Substitutions in a nanobody against a bacterial recombinase

The target is a recombinase family protein from Gammaproteobacteria.

Target sequence: MSAQIGYIRVSSVLQNTERQLLNVELDKIFEDKCSGKDTERPALKQLLEYAREGDVVHCHDISRMARNTEDLLRLVKDFNADGITLKFHKENFIFDGTNNPMQQLMLTMLGGIYQFERTMNWFN

Starting nanobody, numbered sequentially: QVQLVESGGGSVQPGESLRLSCQASGRIEDLESMAWYRQAPGKQRELVARITSGGSTEDGDSAWGRFTISRDNTRNTVYLQMTSLNVEDTAVYYCNGALLEPGPGRVLDLYWGRGTQVTVSS

The two are predicted to dock like this:
């Protein structure tokens, strides 16, 4: 049986964001607290160890899970390599590891954005 | 494994009241929270009300003060008291329980009941 897994990151201070993934039937939720430094993601680490082939990981939007473009690309590759689907509901992006042309375009575009960011950092 | 069984659904006329019950197979004080959700035909499932183990409550947008969640730890039961029902409240109502796992991150196991139908029509 494939599991429907939610990843949520919340600010404990300002946002009553109980609305993340409210319309998704989830079996399990992994929740991290958003801090000012945002360097620790213990629940995401546990999710990566828990999820298995056929599972679907749901996140409200990219910024809740990924710190930057490089991090997003790494997460997508890691999940898809294990046969795990990753879905971002706000952007309506689905990464299931197939050769879907739309997914390949999105991955190629993100890869290009990442390389551009690296190049600009060298000039600054 | 927590099993949840809803009851108390049925057909009522607009303006009437109905009380839903959700009985858990285990101690509900061991759960981080319990909640009621609903899903009308062709609509997405939505939160109706949630109650934490500490007794704090949270209401969904569509209930707007007409629905009150409560619990009885001695009966391992959570209730949804619905008043001033209207046709827009017609839906399947689902009980939900969240169990907090021990560990370094906050991880919640979610359990769902099979639902109970509430129909509001004249």
């Amino acid at each position: 049986m494939s599991a429907q897994i939610g990843y949520i990151r919340v600010s404990s201070v300002l946002q009553n964001t109980e609305r993340q993934l409210l319309n998704v039937e989830l079996d399990k939720i992994f929740e991290d607290k958003c801090s000012g430094k945002d360097t620790e993601r213990p629940a995401l680490k546990q999710l990566l160890e828990y999820a298995r082939e056929g599972d679907v990981v749901h996140c409200h939007d990219i910024s809740r899970m990924a710190r930057n473009t490089e991090d997003l690309l790494r997460l997508v590759k890691d999940f898809n390599a294990d046969g795990i689907t990753l879905k971002f509901h706000k952007e309506n992006f689905i990464f299931d590891g197939t050769n879907n042309p739309m997914q390949q375009l999105m991955l190629t575009m993100l890869g290009g954005i990442y390389q551009f960011e690296r190049t600009m950092n060298w000039f600054n | 494994q927590v099993q949840l069984v809803e009851s108390g659904g049925g057909s009522v006329q607009p303006g009437e009241s109905l009380r839903l019950s959700c009985q858990a197979s285990g101690r509900i004080e061991d759960l981080e929270s319990m909640a009621w959700y609903r899903q009308a035909p062709g609509k997405q499932r939505e939160l109706v009300a949630r109650i934490t183990s500490g007794g704090s409550t949270e209401d969904g947008d569509s209930a707007w003060g007409r629905f009150t969640i409560s619990r009885d730890n001695t009966r391992n039961t959570v209730y949804l008291q619905m008043t001033s029902l209207n046709v827009e409240d017609t839906a399947v109502y689902y009980c939900n329980g969240a169990l907090l796992e021990p560990g370094p991150g906050r991880v919640l196991d979610l359990y769902w009941g099979r639902g109970t139908q509430v129909t509001v029509s004249s």

All structures and outcomes here are computed, and none has been confirmed by experiment.

Round one changes the binder's Glu58 to Gln, Pro104 to Gly and Asp109 to Leu, and the predicted consequence for binding is a large loss. Originally, Glu58 in CDR2 sits against the target's like-charged Glu18, while in CDR3 Pro104 rests on target Gln46 and Asp109 forms a salt bridge with target Lys28. The variant has no reliable placement. Leucine cannot pair with lysine, which may contribute.

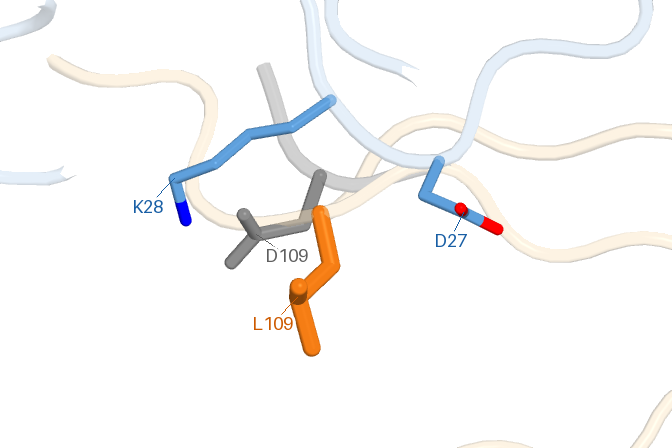
Asp109 to Leu, overlaid on the starting pose near target Asp27 and Lys28, with old side chains gray, new ones orange and target residues blue. Dashes in these pictures mark polar contacts in a single prediction; only those that persist from model to model count as bonds in the text.

In round two, Arg106 to Lys with Leu110 to Arg is predicted to hinder binding severely. Lys106 keeps arginine's salt bridge and backbone hydrogen bond with target Glu31. Arg110, like leucine, lies against target Leu26, Asp27 and Ile29. The contacts do not explain the drop, though a charge may sit poorly beside those two aliphatic residues.

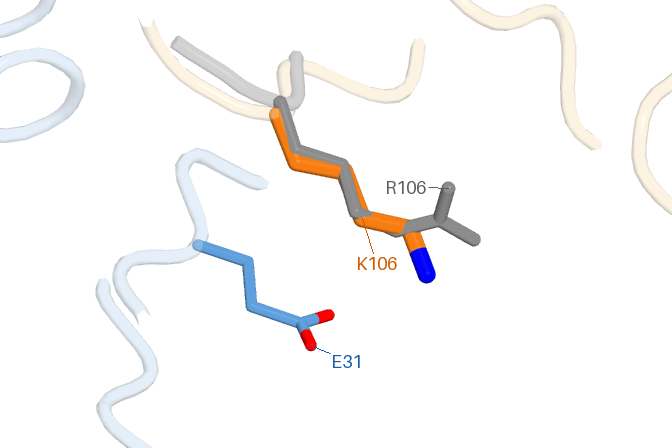
Arg106 to Lys beside target Glu31.

If round three's Glu58 to Gln, Glu101 to Ser and Leu110 to Arg are introduced, the predicted verdict is impairment. Gln58 moves from target Glu18 to Thr17, and Arg110 keeps leucine's contacts. Ser101 only grazes target Lys28, giving up a CDR3 salt bridge, a plausible cost. In the framework, a backbone hydrogen bond from Leu47 replaces Gln44's hold on target Asn23.

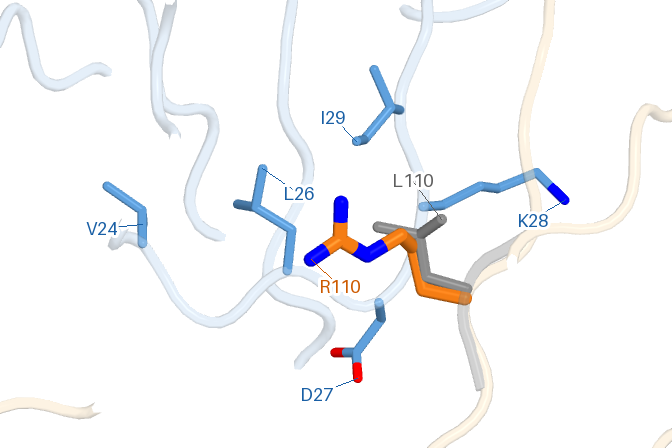
Leu110 to Arg near target Leu26, Asp27 and Ile29.

Round four combines Arg50 to Leu, Asp109 to Glu and Leu110 to Trp, for a large predicted loss. No trustworthy complex emerges. Leucine cannot keep the salt bridge from CDR2's Arg50 to target Glu18, and the other substitutions lengthen or enlarge residues facing target Leu26 through Ile29. Any of them could be responsible.

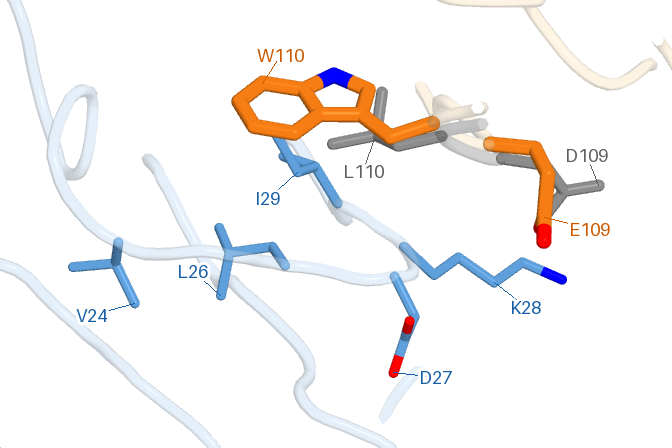
Leu110 to Trp and Asp109 to Glu near target Leu26, Asp27, Lys28 and Ile29.

In round five, Leu108 to Lys, Asp109 to Tyr and Leu110 to Arg are expected to hinder binding badly. The starting design hydrogen bonds through the backbone of 108 and 110 to target Ile29 and Asp27, like one strand pairing with another. The variant's position is uncertain, perhaps because adding positive charges while removing an acid disfavors pairing near target Lys28.

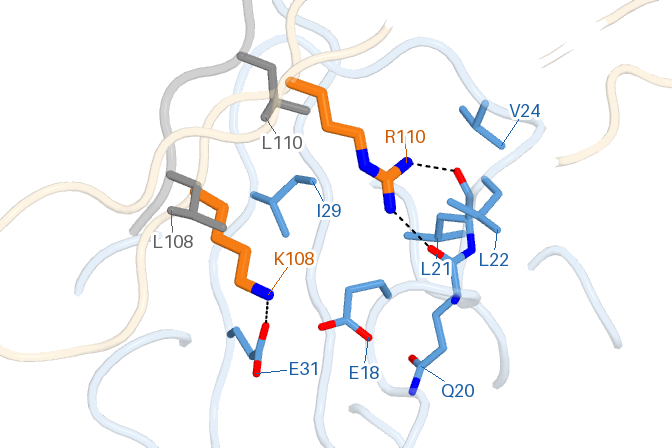
Leu110 to Arg and Leu108 to Lys, with target residues including Leu21, Val24, Ile29 and Glu31.

With round six's Gly105 to Pro and Leu108 to Ile, the predicted verdict is improvement. Glycine offers only a backbone hydrogen bond to target Gln46, whereas the proline ring nestles against Pro42, Ala43 and Gln46 on a target helix. Ile108 keeps the backbone bond to target Ile29, and its branched side chain favors strand geometry, so either substitution could help. Binder Pro104 leaves Gln46, and Leu47 takes over from Gln44 at target Asn23. This becomes the current lead.

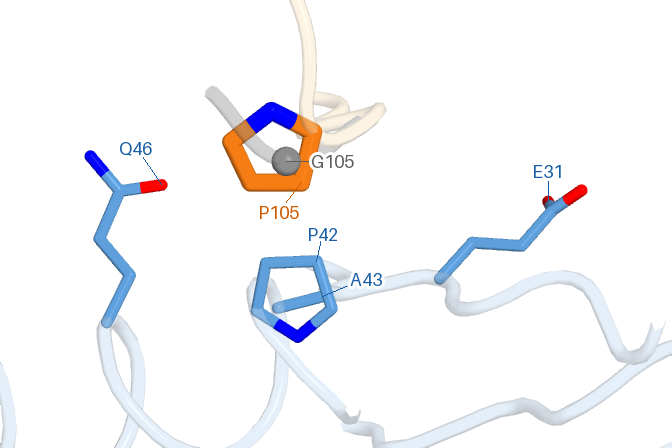
Gly105 to Pro beside target Pro42, Ala43 and Gln46.

Round seven adds Glu58 to Asp, Val107 to Ile and Leu110 to Ile, and the computed consequence is a gain. Glu58, paired with target Arg19 in the current lead, becomes an aspartate with no steady partner. Ile107 keeps valine's contacts with target Lys28 and Phe30 and also reaches Gln46, while Ile110 keeps leucine's contacts. Fuller packing at 107 is a reasonable explanation, though it is not tested alone. All three substitutions join the current lead.

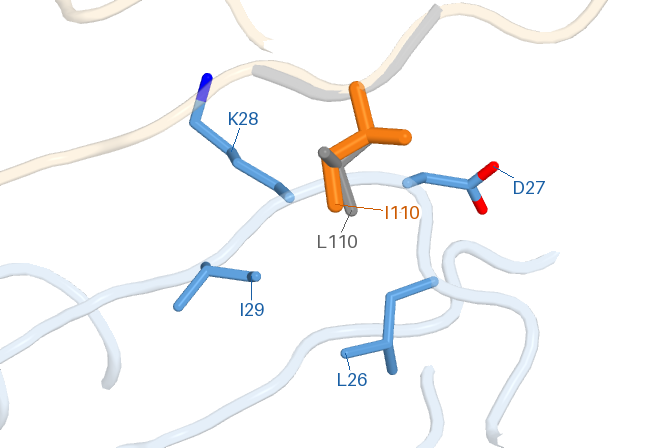
Leu110 to Ile against target Leu26, Asp27 and Ile29.

In round eight, Asp58 to Asn with Ile107 to Thr is predicted to weaken binding sharply. Asn58 merely brushes target Arg19. The smaller Thr107 stays on target Lys28 and Phe30 but misses Gln46, and its hydroxyl probably suits the aromatic ring less well. Binder Glu101 also loses its salt bridge to Lys28, although Arg50 gains one to target Glu18.

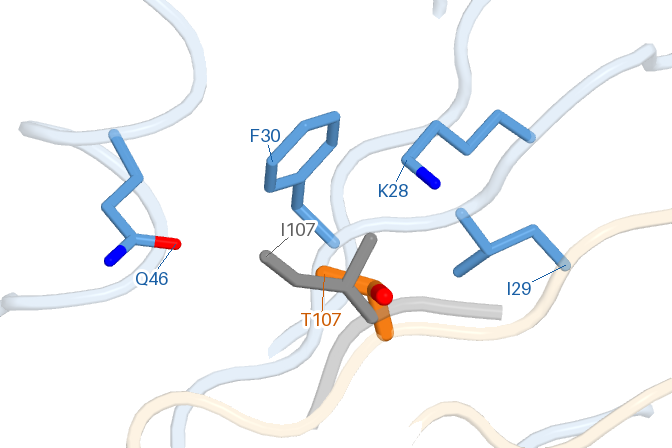
Ile107 to Thr near target Lys28, Phe30 and Gln46.

If Pro105 to Ile, Ile108 to Val and Asp109 to Gln are introduced in round nine, predicted binding is about unchanged. Ile105 covers the same helical patch as proline, and Val108 keeps the backbone bond, though Ile107 slips off target Gln46. Gln109 trades the salt bridge for hydrogen bonds to target Lys28 and the Asp27 backbone, suggesting that a neutral polar group can serve here. The current lead stays.

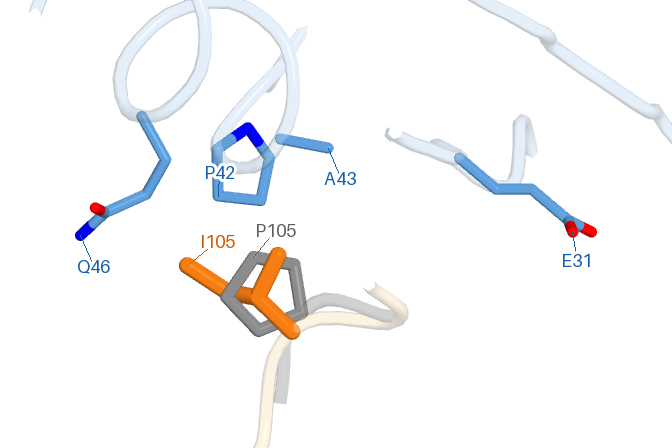
Pro105 to Ile beside target Pro42, Ala43 and Gln46.

Round ten tries Ile107 to Leu, Ile108 to Val and Asp109 to Glu, giving a large predicted loss. The complex cannot be placed with confidence, despite such conservative chemistry. Val108 was tolerated in round nine, so suspicion falls on leucine's different branching against target Phe30 or glutamate's fit at target Lys28.

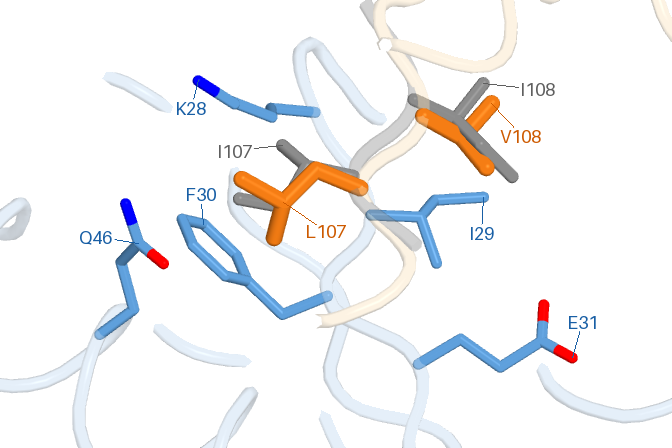
Ile107 to Leu and Ile108 to Val along target Lys28 through Glu31, with Gln46.

In round eleven, Pro105 to Gly, Ile107 to Val and Ile108 to Tyr are expected to hinder binding. Gly105 regains its backbone bond to target Gln46 but gives up the helix packing, and Val107 falls short of Gln46. Tyr108 adds contact with target Ile29 and Glu31, apparently too little to compensate. Binder Arg106 also approaches the like-charged target Lys33.

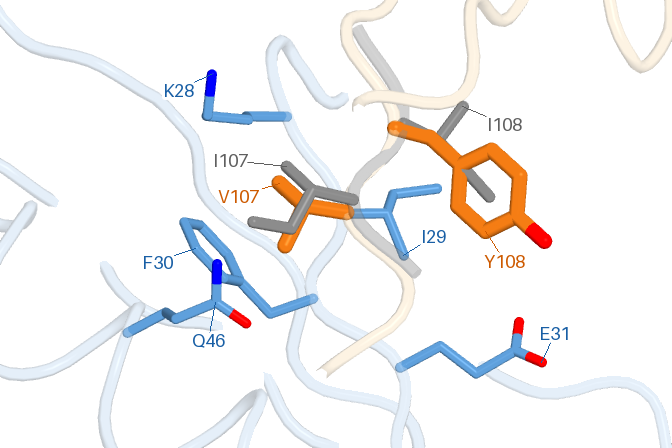
Ile107 to Val and Ile108 to Tyr near target Ile29, Phe30, Glu31 and Gln46.

If round twelve's Arg106 to Lys and Ile110 to Thr go in, the predicted verdict is severe impairment. Lys106 again preserves the contacts with target Glu31. Thr110 hydrogen bonds to the backbone of target Leu26 and Asp27 but now packs only against Ile29. Lost hydrophobic cover may matter, but lysine also appeared in round two's steep drop, so the cause remains open.

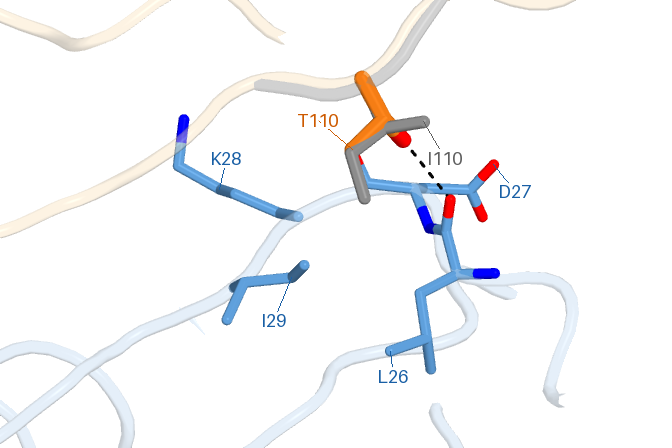
Ile110 to Thr beside target Leu26, Asp27 and Ile29.

Round thirteen makes Glu101 to Ser, Ile107 to Val and Asp109 to Gly, and the modelled consequence is a large loss. No dependable binding arrangement is found. Both acids that pair with target Lys28 are gone, the side chain resting on it is shorter, and glycine probably loosens the strand.

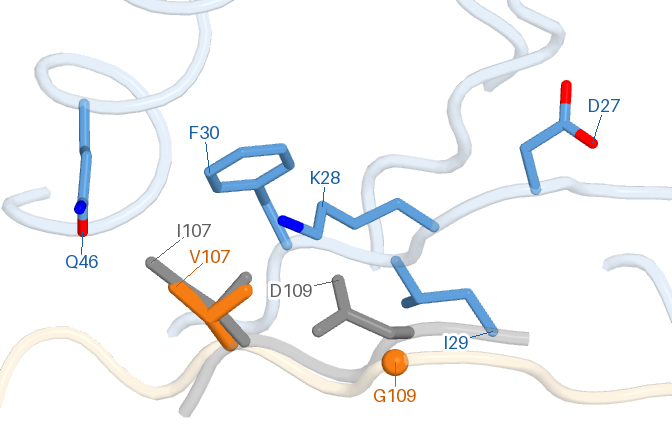
Ile107 to Val and Asp109 to Gly near target Asp27, Lys28, Phe30 and Gln46.

In round fourteen, Glu101 to Arg, Pro105 to Tyr and Ile107 to Glu are predicted to hinder binding. Arg101 replaces a salt bridge to target Lys28 with a like-charge encounter. Glu107 supplies a new bridge to that lysine but loses target Gln46, and Tyr105 misses target Ala43. The new charge pair seems not to offset repulsion and thinner packing.

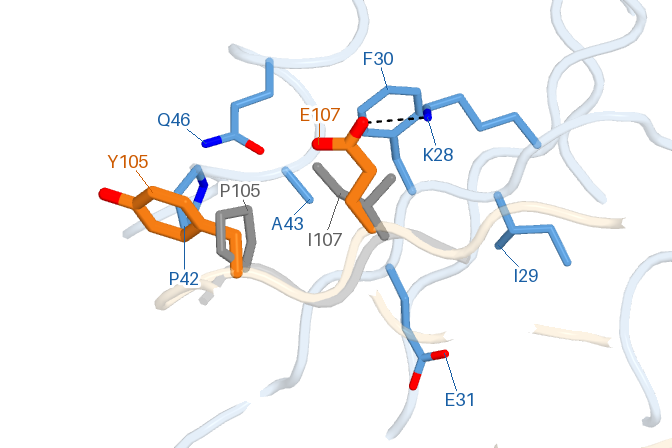
Ile107 to Glu and Pro105 to Tyr near target Lys28, Phe30, Pro42 and Gln46.

With Ile108 to Asp and Asp109 to Lys in round fifteen, the predicted verdict is major impairment. The variant has no credible docking position. In the lead's arrangement, Lys109 would face target Lys28 and likely repel it, while aspartate is a poor strand former opposite target Ile29.

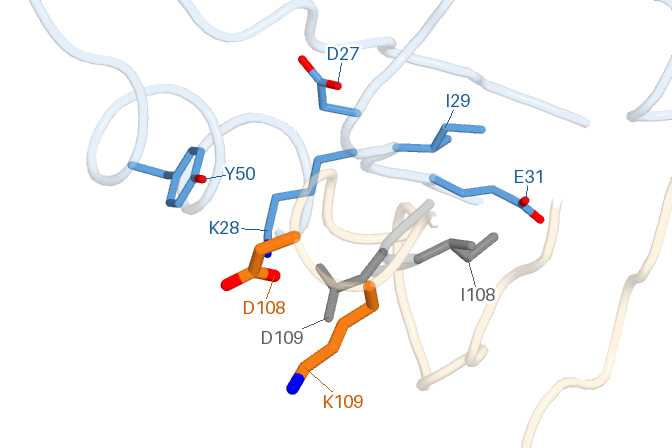
Ile108 to Asp and Asp109 to Lys, overlaid on the lead's pose near target Asp27, Lys28, Ile29 and Glu31.

Round sixteen brings Ile107 to Phe, Ile108 to Val and Ile110 to His, for a large predicted loss. Again the placement is unreliable. Rings replace the isoleucines lying against target Phe30 and Leu26, and may be the wrong shape for a closely paired strand.

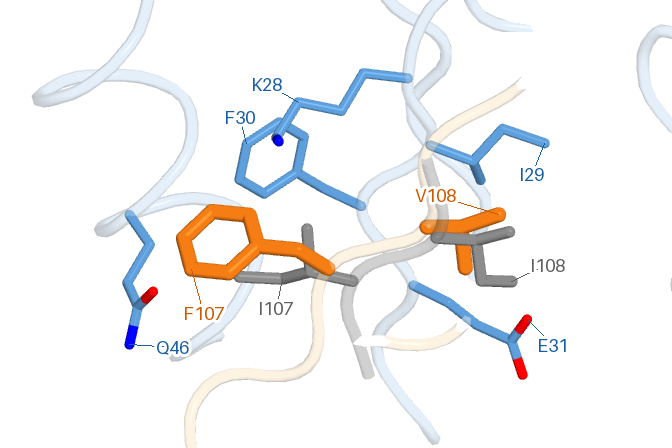
Ile107 to Phe and Ile108 to Val, overlaid on the lead's pose near target Lys28, Ile29, Phe30 and Gln46.

In round seventeen, Arg106 to Asn with Ile108 to Val is expected to hinder binding. Both backbone bonds survive, but neutral Asn106 cannot form the salt bridge to target Glu31, and Ile107 loses target Gln46. Since round nine tolerated both Val108 and that lost contact, the missing charge is the likelier cause.

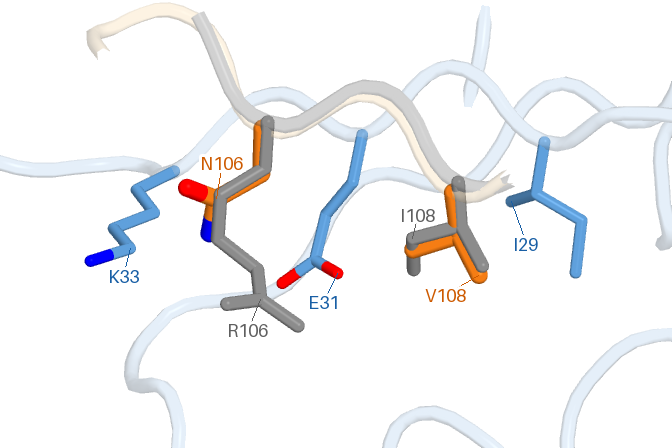
Arg106 to Asn and Ile108 to Val near target Ile29, Glu31 and Lys33.

The best design overall is round seven's, carrying Glu58 to Asp, Gly105 to Pro, Val107 to Ile, Leu108 to Ile and Leu110 to Ile. It is predicted to bind better than the start, with a confidently modelled interface.

Final sequence: QVQLVESGGGSVQPGESLRLSCQASGRIEDLESMAWYRQAPGKQRELVARITSGGSTDDGDSAWGRFTISRDNTRNTVYLQMTSLNVEDTAVYYCNGALLEPGPPRIIDIYWGRGTQVTVSS

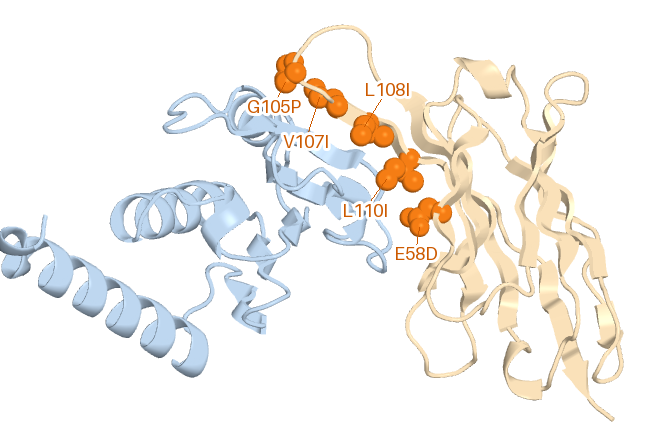
The final complex, with the target pale blue, the binder pale orange and the changed side chains as orange spheres.

For this target, the predictions favor a CDR3 strand whose backbone at 106, 108 and 110 pairs with target Glu31, Ile29 and Asp27. Framework residues Tyr37, Gln44, Arg45, Leu47 and Trp112 support it along target Leu22 through Leu26, with Arg45 bridging to Glu25. Binder position 58 needs no steady contact.

The favored side chains are proline or isoleucine at 105 against the target helix, arginine at 106 for Glu31, isoleucine at 107 over Phe30, isoleucine or valine at 108, and isoleucine at 110 beside Leu26 and Ile29. Target Lys28 is best met by Glu101 and Asp109, with glutamine tolerated at 109. The predictions argue against positive charges facing Lys28, and against polar or bulky residues at 107 and 110. Even Lys106, Leu107 and Glu109 appear only in designs predicted to bind much worse, though always alongside other substitutions.